Interviewer: A lone tryptophan sits on a strand in the binding site of our target, UPF0298 protein BLi01717/BL02989 from Bacillus licheniformis.

The target sequence: MEIRRQGLIVWLHSLKQAKMLRKFGNVHYVSKRLKYVVVYCNMEDAERIIAKIRSYSFVKQVDLSYKPFLKMEFESKQDKAKEYDYKAGL

The starting 91-residue minibinder: SGEPEMELKELKELIRRKMSGKDAKTLISIIDKAEAEAEKLKKTKSVDEIEDELFDIMVDEAEKYFSGREAENMVVTGIDIIIDMLEAEAQ

Structure prediction before any mutation:
Amino acid sequence: MEIRRQGLIVWLHSLKQAKMLRKFGNVHYVSKRLKYVVVYCNMEDAERIIAKIRSYSFVKQVDLSYKPFLKMEFESKQDKAKEYDYKAGL
Amino acid sequence: SGEPEMELKELKELIRRKMSGKDAKTLISIIDKAEAEAEKLKKTKSVDEIEDELFDIMVDEAEKYFSGREAENMVVTGIDIIIDMLEAEAQ
């Protein structure tokens, strides 16, 4: 079974508690200048982990890496093609 | 292996749509440099070592030009795809 991961970019008000994020996954980068942490977690746990991280007062914003969603962009283009087919069929 | 290469093309297309002119070229250049650097490093380093170095080098480089959430996410996403390409090759 392939394990998929979700990259999270966690923007912080303060770096003091940034180490707490290590319990949610693999920390790959800490920007001290811009105050964010890059953390990768298992996709199965992503919704729960995102909600937990967002609940911390030291957390400003959680952004999701685009990688898992690039295929959804392709599927959206297919839906737009169906719109064209409907109009052409009139 | 084919999947990560397609994902990288899709990311570059997304960058071109979301960002204008000069900013898109700069981000894509950073991602292209990350890909080239990974190719050099794979001759002597493990995928895990390359991942750490790419984050340190390429995200730090991106911070010289950008401070916004979207630009940083594009670079992080690019590195993630490049690492998948390297992992596919190692199998």

What surrounds that tryptophan?

Designer: Target W11 belongs to a sheet presenting I9, Y29, Y36, V38 and Y40, bordered by charged R5, R33, D63 and K67. Binder helices 3 and 4 cover it, while helix 1 meets the target's helical Y66 and L70. All structures and binding effects here are computed, not measured. Each variant builds on the best design so far, the template.

Interviewer: Would E51->S + F55->W + T77->L mature affinity? On helix 3, E51 pairs with target R5 and F55 touches target H28, Y29 and V38. On helix 4, T77 hydrogen-bonds to target Y66's backbone.

Designer: No, predicted affinity erodes sharply. W55 reaches target Y40 in a shifted pose, but the salt bridge and backbone bond vanish, which plausibly outweighs the new packing.

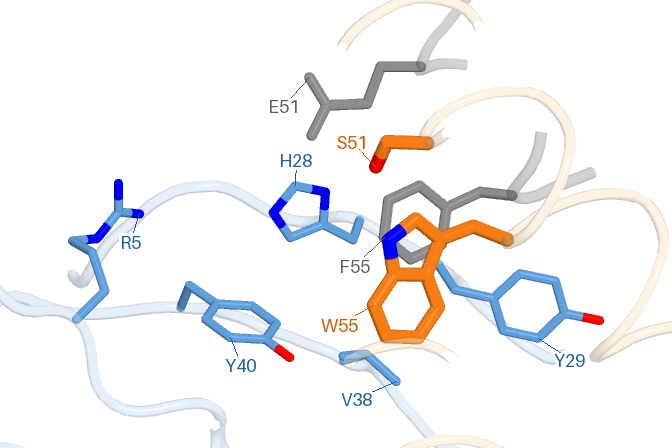
F55->W and E51->S near target R5, H28 and Y40, with old side chains gray, new ones orange and target residues blue. Throughout, dashed lines are the polar contacts of just the one model drawn; a bond that most other predictions lack is treated as absent in the text.

Interviewer: What does E7->V + E51->Q + T77->Y do to engagement? E7, on helix 1, only grazes target K67, L70 and K71.

Designer: Probably much weaker engagement. V7 and Y77 find packing, and Q51 hydrogen-bonds to target H28 and Y40. The same two polar links are lost, however, and these contacts seem poor replacements.

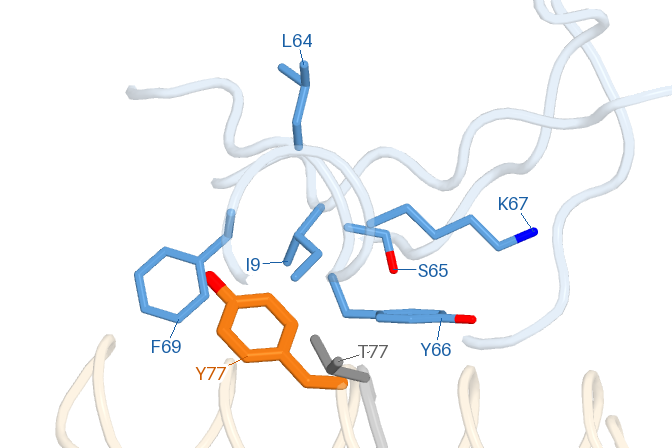
T77->Y beside target S65, Y66 and F69.

Interviewer: Does F55->L + D60->M + D80->I compromise binding? D60 skims target Y29, while D80, on helix 4, bonds to target R5 and Y40.

Designer: Yes, severely, in the prediction. The binder shifts, L55 leaves target H28 and V38, and M60 meets target R33. I80 packs but cannot make aspartate's polar bonds, a possible cost.

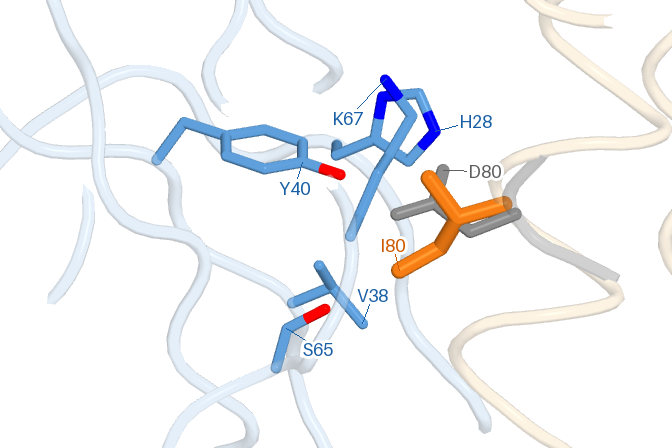
D80->I near target Y40 and K67, with the old binder laid onto the new pose.

Interviewer: Is E70->W + D80->K affinity-maturing? E70, early in helix 4, hardly reaches target Y66, and D80 pairs with target R5.

Designer: Yes, predicted affinity improves, making this the template. In a shifted pose, W70 lies against target F69, E73, A81 and D85. That broad contact may offset putting K80 near the like charge of target R5.

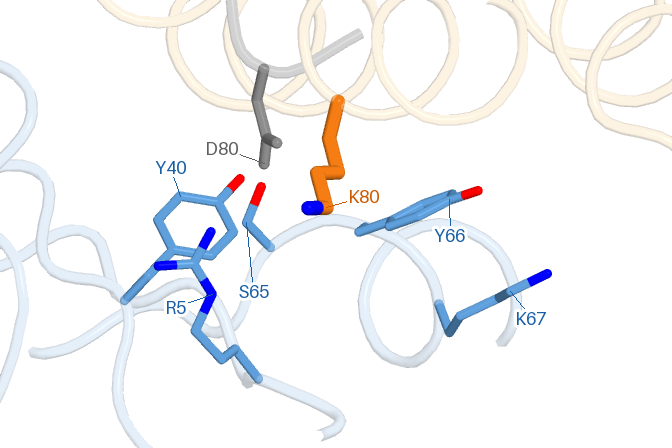
D80->K among target R5, Y40 and Y66.

Interviewer: How would R17->D + W70->L + K80->Y affect engagement? Besides those two new residues, it replaces R17, which brushes target E73 and F74.

Designer: Weaker engagement is expected. Y80 hydrogen-bonds to target H28, D17 has no lasting partner, and L70 touches only target Y66. Losing the large indole surface may contribute.

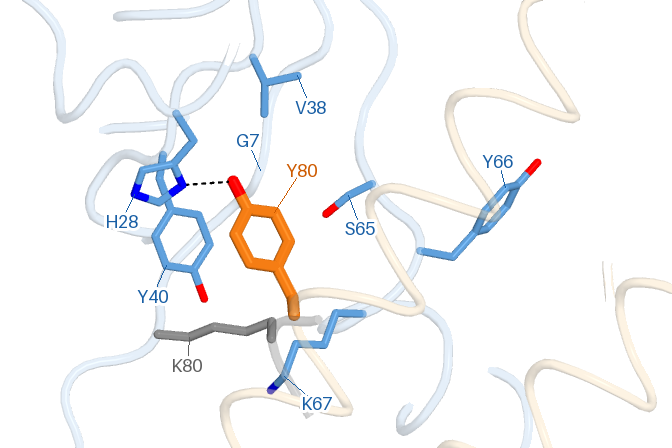
K80->Y near target H28, Y40 and K67.

Interviewer: Does E7->A + R69->K hurt binding? E7 now bonds to target Y66 and K67. R69, on helix 4, rests on target W11 and pairs with target D63.

Designer: Yes, predicted binding falls steeply, and no reliable pose emerges. Lysine keeps the charge but lacks arginine's flat guanidinium, which suits aromatic rings, though either substitution could be responsible.

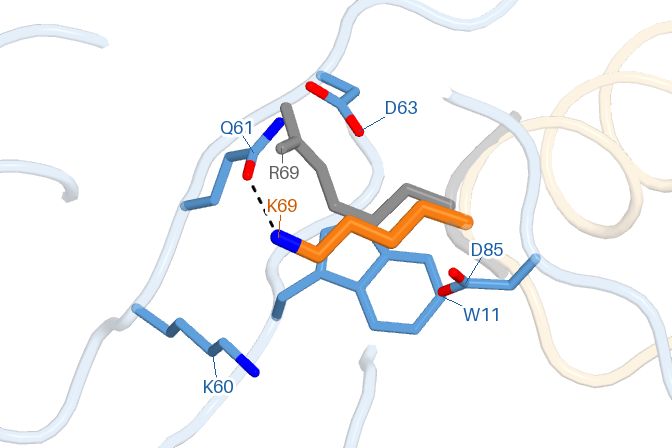
R69->K beside target W11 and D63.

Interviewer: Would K64->R + G68->Y mature affinity? K64 grazes target R33, and loop residue G68 grazes target W11.

Designer: No, modelled affinity erodes. The pose moves, Y68 finds no stable partner, and R64 sits near target R33, where repulsion is plausible. The loop may also miss glycine's flexibility.

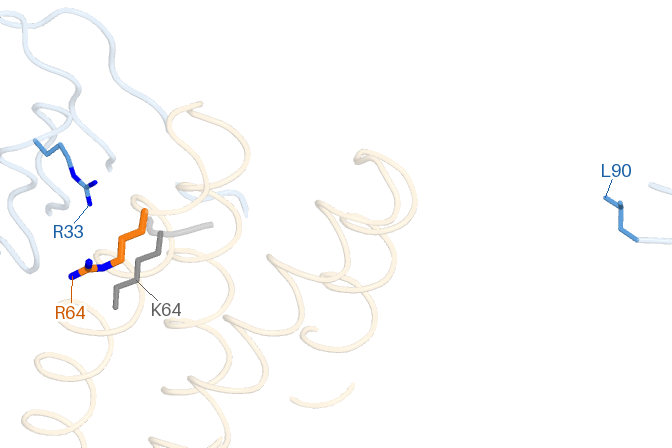
K64->R near target R33 and L90.

Interviewer: What follows from D56->A + D60->E + Y65->S on helix 3? Both aspartates skim target Y29, and Y65 shares a backbone hydrogen bond with target A88.

Designer: Much weaker predicted engagement. The binder shifts, and none of the new residues makes firm contact. Tyrosine may have supported the binder's fold, but the contacts leave the size of the loss unexplained.

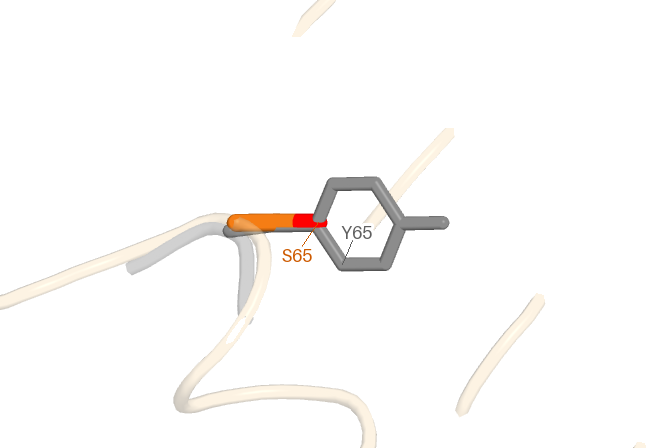
Y65->S, with the old binder laid onto the new pose.

Interviewer: Does V59->L + W70->L + N73->I compromise binding? V59 touches target Y29, W70 covers the patch around target F69, and N73 hydrogen-bonds to target L64's backbone.

Designer: Yes, computed binding suffers. L59 keeps its partner, L70 moves to target F74, Y86 and L90, and I73 still touches target I9. Isoleucine's side chain cannot bond to a backbone, which may matter.

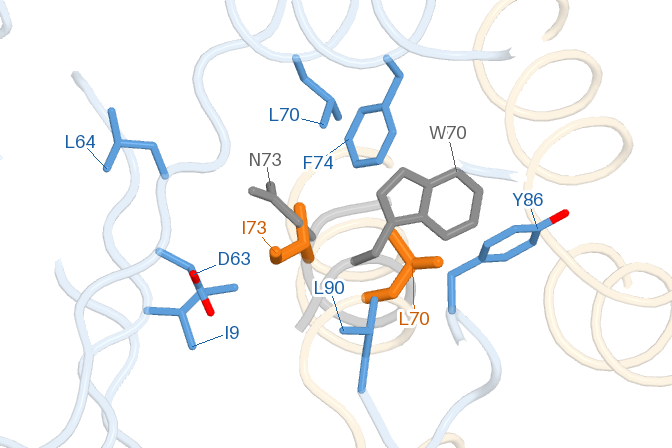
N73->I and W70->L near target I9, L64 and F74.

Interviewer: Could E63->W + A71->V + N73->W mature affinity? E63 hydrogen-bonds to target Y29, S31 and Y36, A71 touches target Y86, and N73 holds target L64.

Designer: No, predicted affinity drops greatly, leaving no dependable pose to inspect. Bulky rings may fit badly where smaller polar groups made bonds.

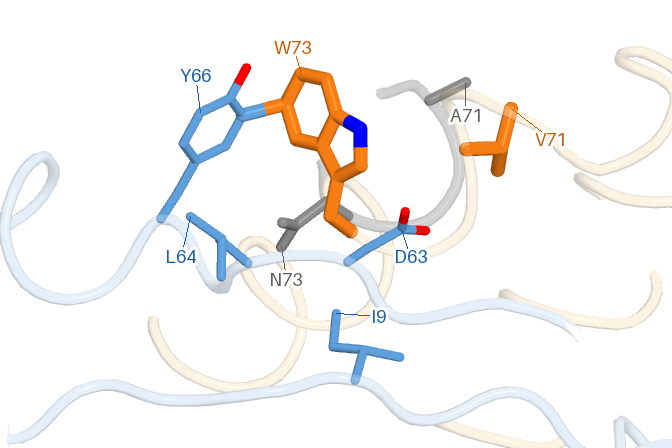
N73->W and A71->V near target I9 and L64, with the old binder overlaid on the new pose.

Interviewer: And engagement with K18->T + F66->E + A71->M? K18, on helix 1, pairs with target E73, while F66 and A71 touch target Y86.

Designer: Probably far weaker. The modelled placement is too uncertain to explain why, although charging a hydrophobic loop position could disturb its packing.

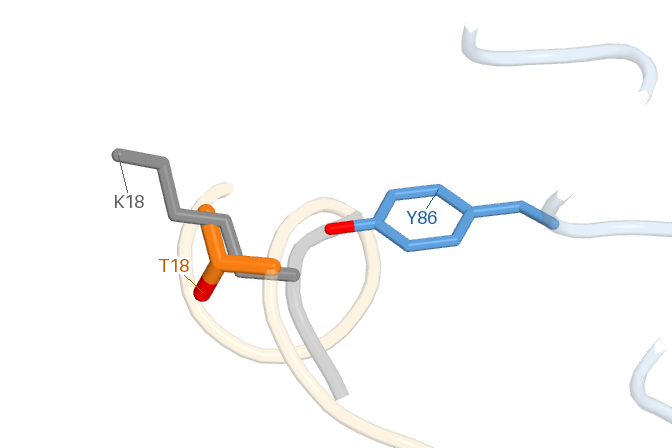
K18->T and target Y86, with the old binder overlaid on the new pose.

Interviewer: Does E7->L + E10->L + E72->I compromise binding? E7 bonds to target Y66 and K67, E10 touches target F74, and E72 lies on target W11 while hydrogen-bonding to target Y36.

Designer: No, it's a predicted improvement and becomes the template. The pose shifts, with L7 on target L70 and K71, L10 on target F74, and I72 on target W11 and Y36. These largely nonpolar surfaces probably prefer hydrocarbon to carboxylates, though no substitution is isolated.

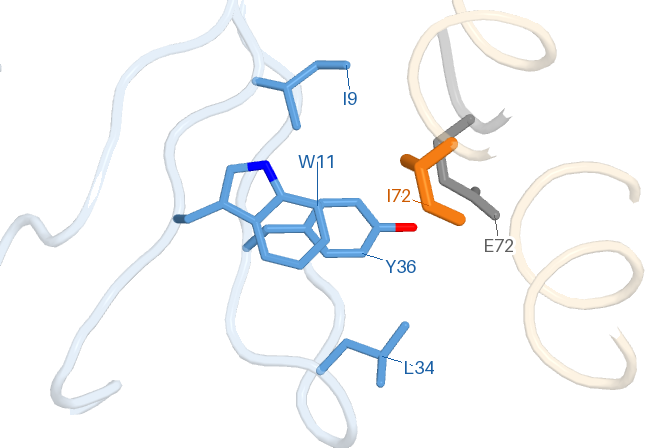
E72->I against target W11 and Y36.

Interviewer: Would E13->V + F55->T + T77->V mature affinity? E13 brushes target K77, F55 covers target H28 and V38, and T77 bonds to target S65 and Y66.

Designer: No, computed affinity erodes badly. V13 has no steady partner, T55 loses target V38, and V77 merely packs in a shifted pose. Valine resembles threonine in shape, so the missing hydroxyl is one suspect.

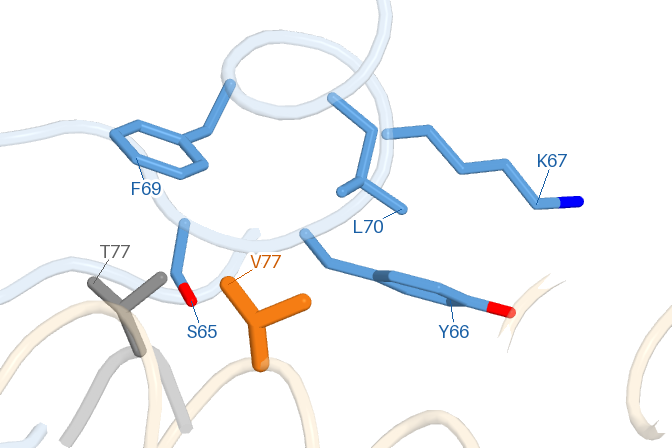
T77->V near target S65, Y66 and L70.

Interviewer: What about engagement with V59->I + R69->M + M74->Y? V59 touches target Y29 and Y36, R69 pairs with target D63, and M74 meets target Y66.

Designer: Expect it to be far weaker. I59 loses target Y36, while Y74 keeps its partner. M69 still lies on target W11 but cannot form the salt bridge, suggesting that packing alone is insufficient there.

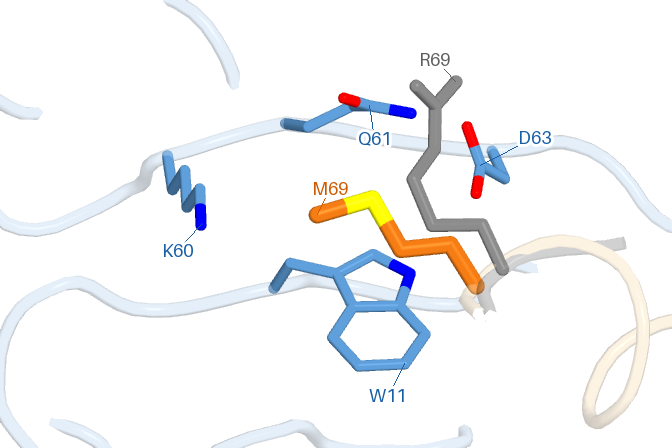
R69->M near target W11, K60 and D63.

Interviewer: Does D52->H + V59->D + V76->M impair binding? D52 hydrogen-bonds to target H28, V59 meets the two tyrosines, and V76 covers target I9, V38 and Y40.

Designer: No, predicted binding roughly matches the template, which stays. H52 meets target Y29 and M76 keeps most of the sheet packing. D59 bonds to target S31, R33 and Y36, perhaps balancing contacts lost at target H28.

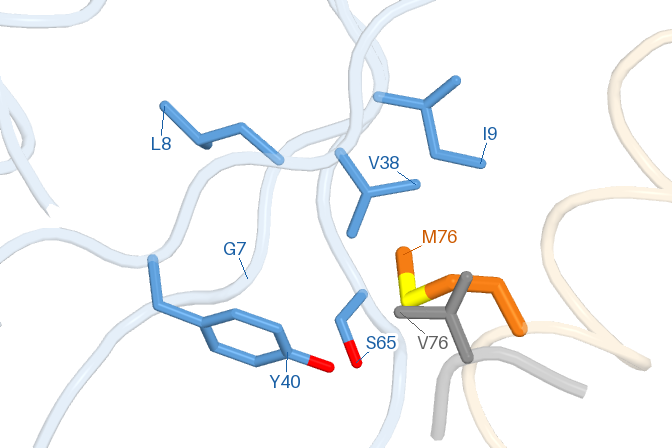
V76->M among target I9, V38 and S65.

Interviewer: Is D56->E + V59->M + K80->E affinity-maturing? D56 grazes target H28 and Y29, V59 touches target Y29 and Y36, and K80 rests on target Y40.

Designer: Yes, modelled affinity rises, and all three carry forward. E56 and M59 lie against target Y29. E80 hydrogen-bonds to target Y40 and S65 and pairs with target K67, while E51 regains target R5. An acid plausibly suits this basic corner.

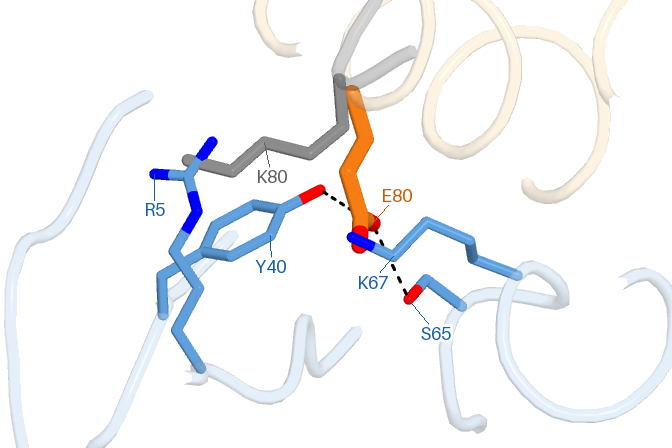
K80->E among target R5, Y40, S65 and K67.

Interviewer: How does L11->M + D52->H + T77->L change engagement? L11 touches target L70, while D52 and T77 hydrogen-bond to target H28 and Y66, respectively.

Designer: It is predicted to weaken. M11 keeps its contact and L77 packs more widely, but both hydrogen bonds disappear, a likely cost.

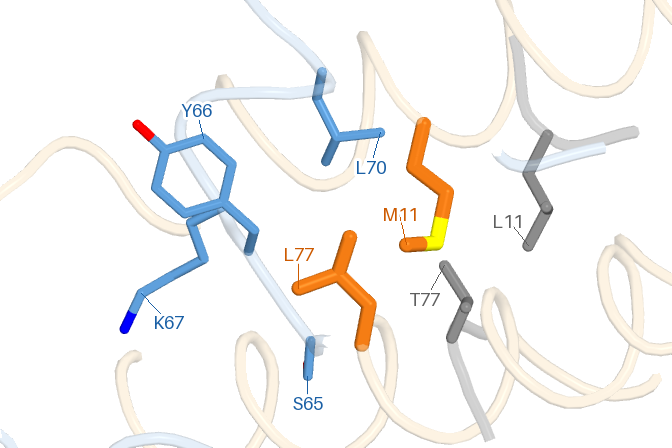
T77->L and L11->M near target Y66, K67 and L70.

Interviewer: Does L7->D + F55->R + M59->L compromise binding? L7 lies along the target helix, F55 covers target H28, V38 and Y40, and M59 spans target Y29 and Y36.

Designer: No, computed binding is about equal, so the template stands. D7 makes little contact and L59 keeps only target Y29. R55 packs against target H28 and hydrogen-bonds to target Y40, which may compensate.

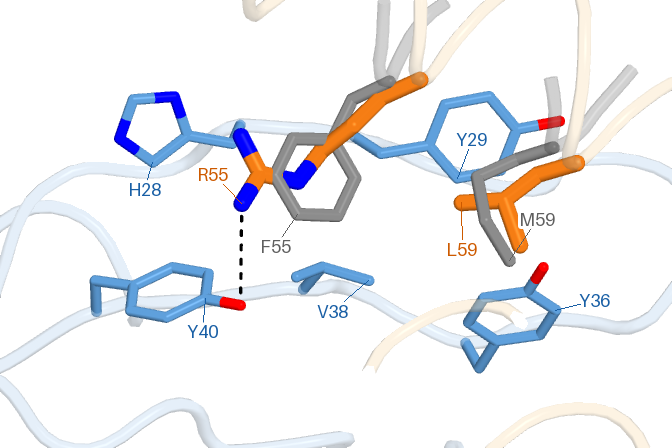
F55->R and M59->L near target H28, Y29 and Y40.

Interviewer: Would M58->Y + D60->E + E87->R mature affinity? Only D60 has a steady partner, hydrogen-bonding to target Y29.

Designer: No, predicted affinity stays flat. Y58 makes no lasting contact, E60 loses the bond, and R87 approaches target R5's like charge. These positions seem peripheral.

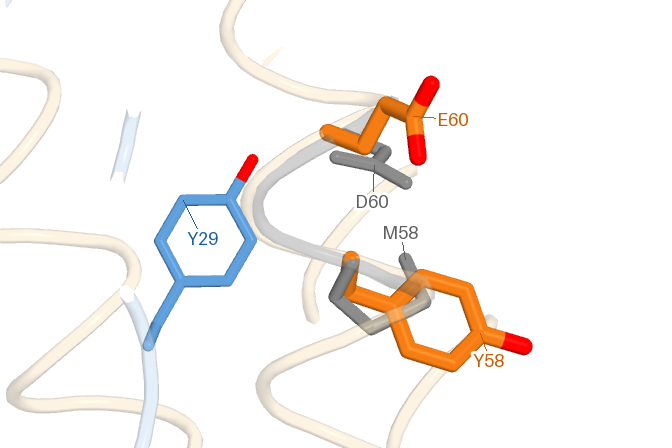
D60->E and M58->Y with target Y29.

Interviewer: Which design comes out best?

Designer: The one carrying E7->L + E10->L + D56->E + V59->M + E70->W + E72->I + D80->E. It is predicted to bind far better than the start, with a confidently modelled interface.

Its sequence: SGEPEMLLKLLKELIRRKMSGKDAKTLISIIDKAEAEAEKLKKTKSVDEIEDELFEIMMDEAEKYFSGRWAINMVVTGIEIIIDMLEAEAQ

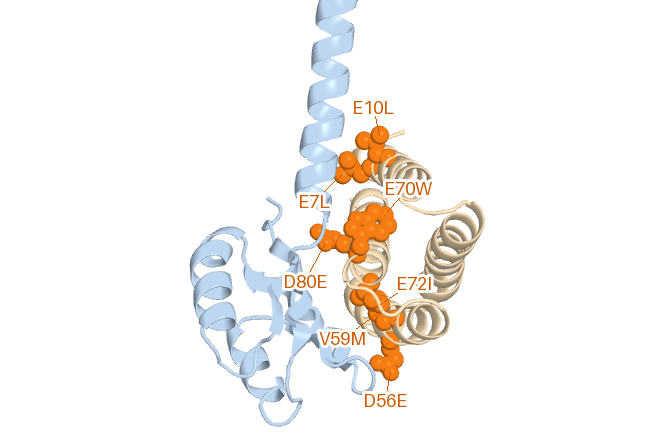
The final complex, with the target pale blue, the binder pale orange and side chains that differ from the start as orange spheres.

Interviewer: So what does this target want from a binder?

Designer: The predictions favor hydrophobic packing held in register by polar bonds. Binder F55, M59, I72 and V76 cover the sheet, while L7, L10 and L11 meet target L70 and F74. There is some latitude: variants with arginine at 55 or aspartate at 7 or 59 hold level. W70 arrives in an improved variant but has no steady contact in the final pose, so its role is uncertain.

Around that packing, they favor binder acids at 51, 63 and 80 facing target R5, R33 and K67, arginine at 69 against target W11 and D63, and small polar N73 and T77 bonding to the target backbone. They argue against replacing binder E51, E63, R69, N73 or T77, even for extra packing. Every variant that does so is predicted to bind worse, although each carries other substitutions too.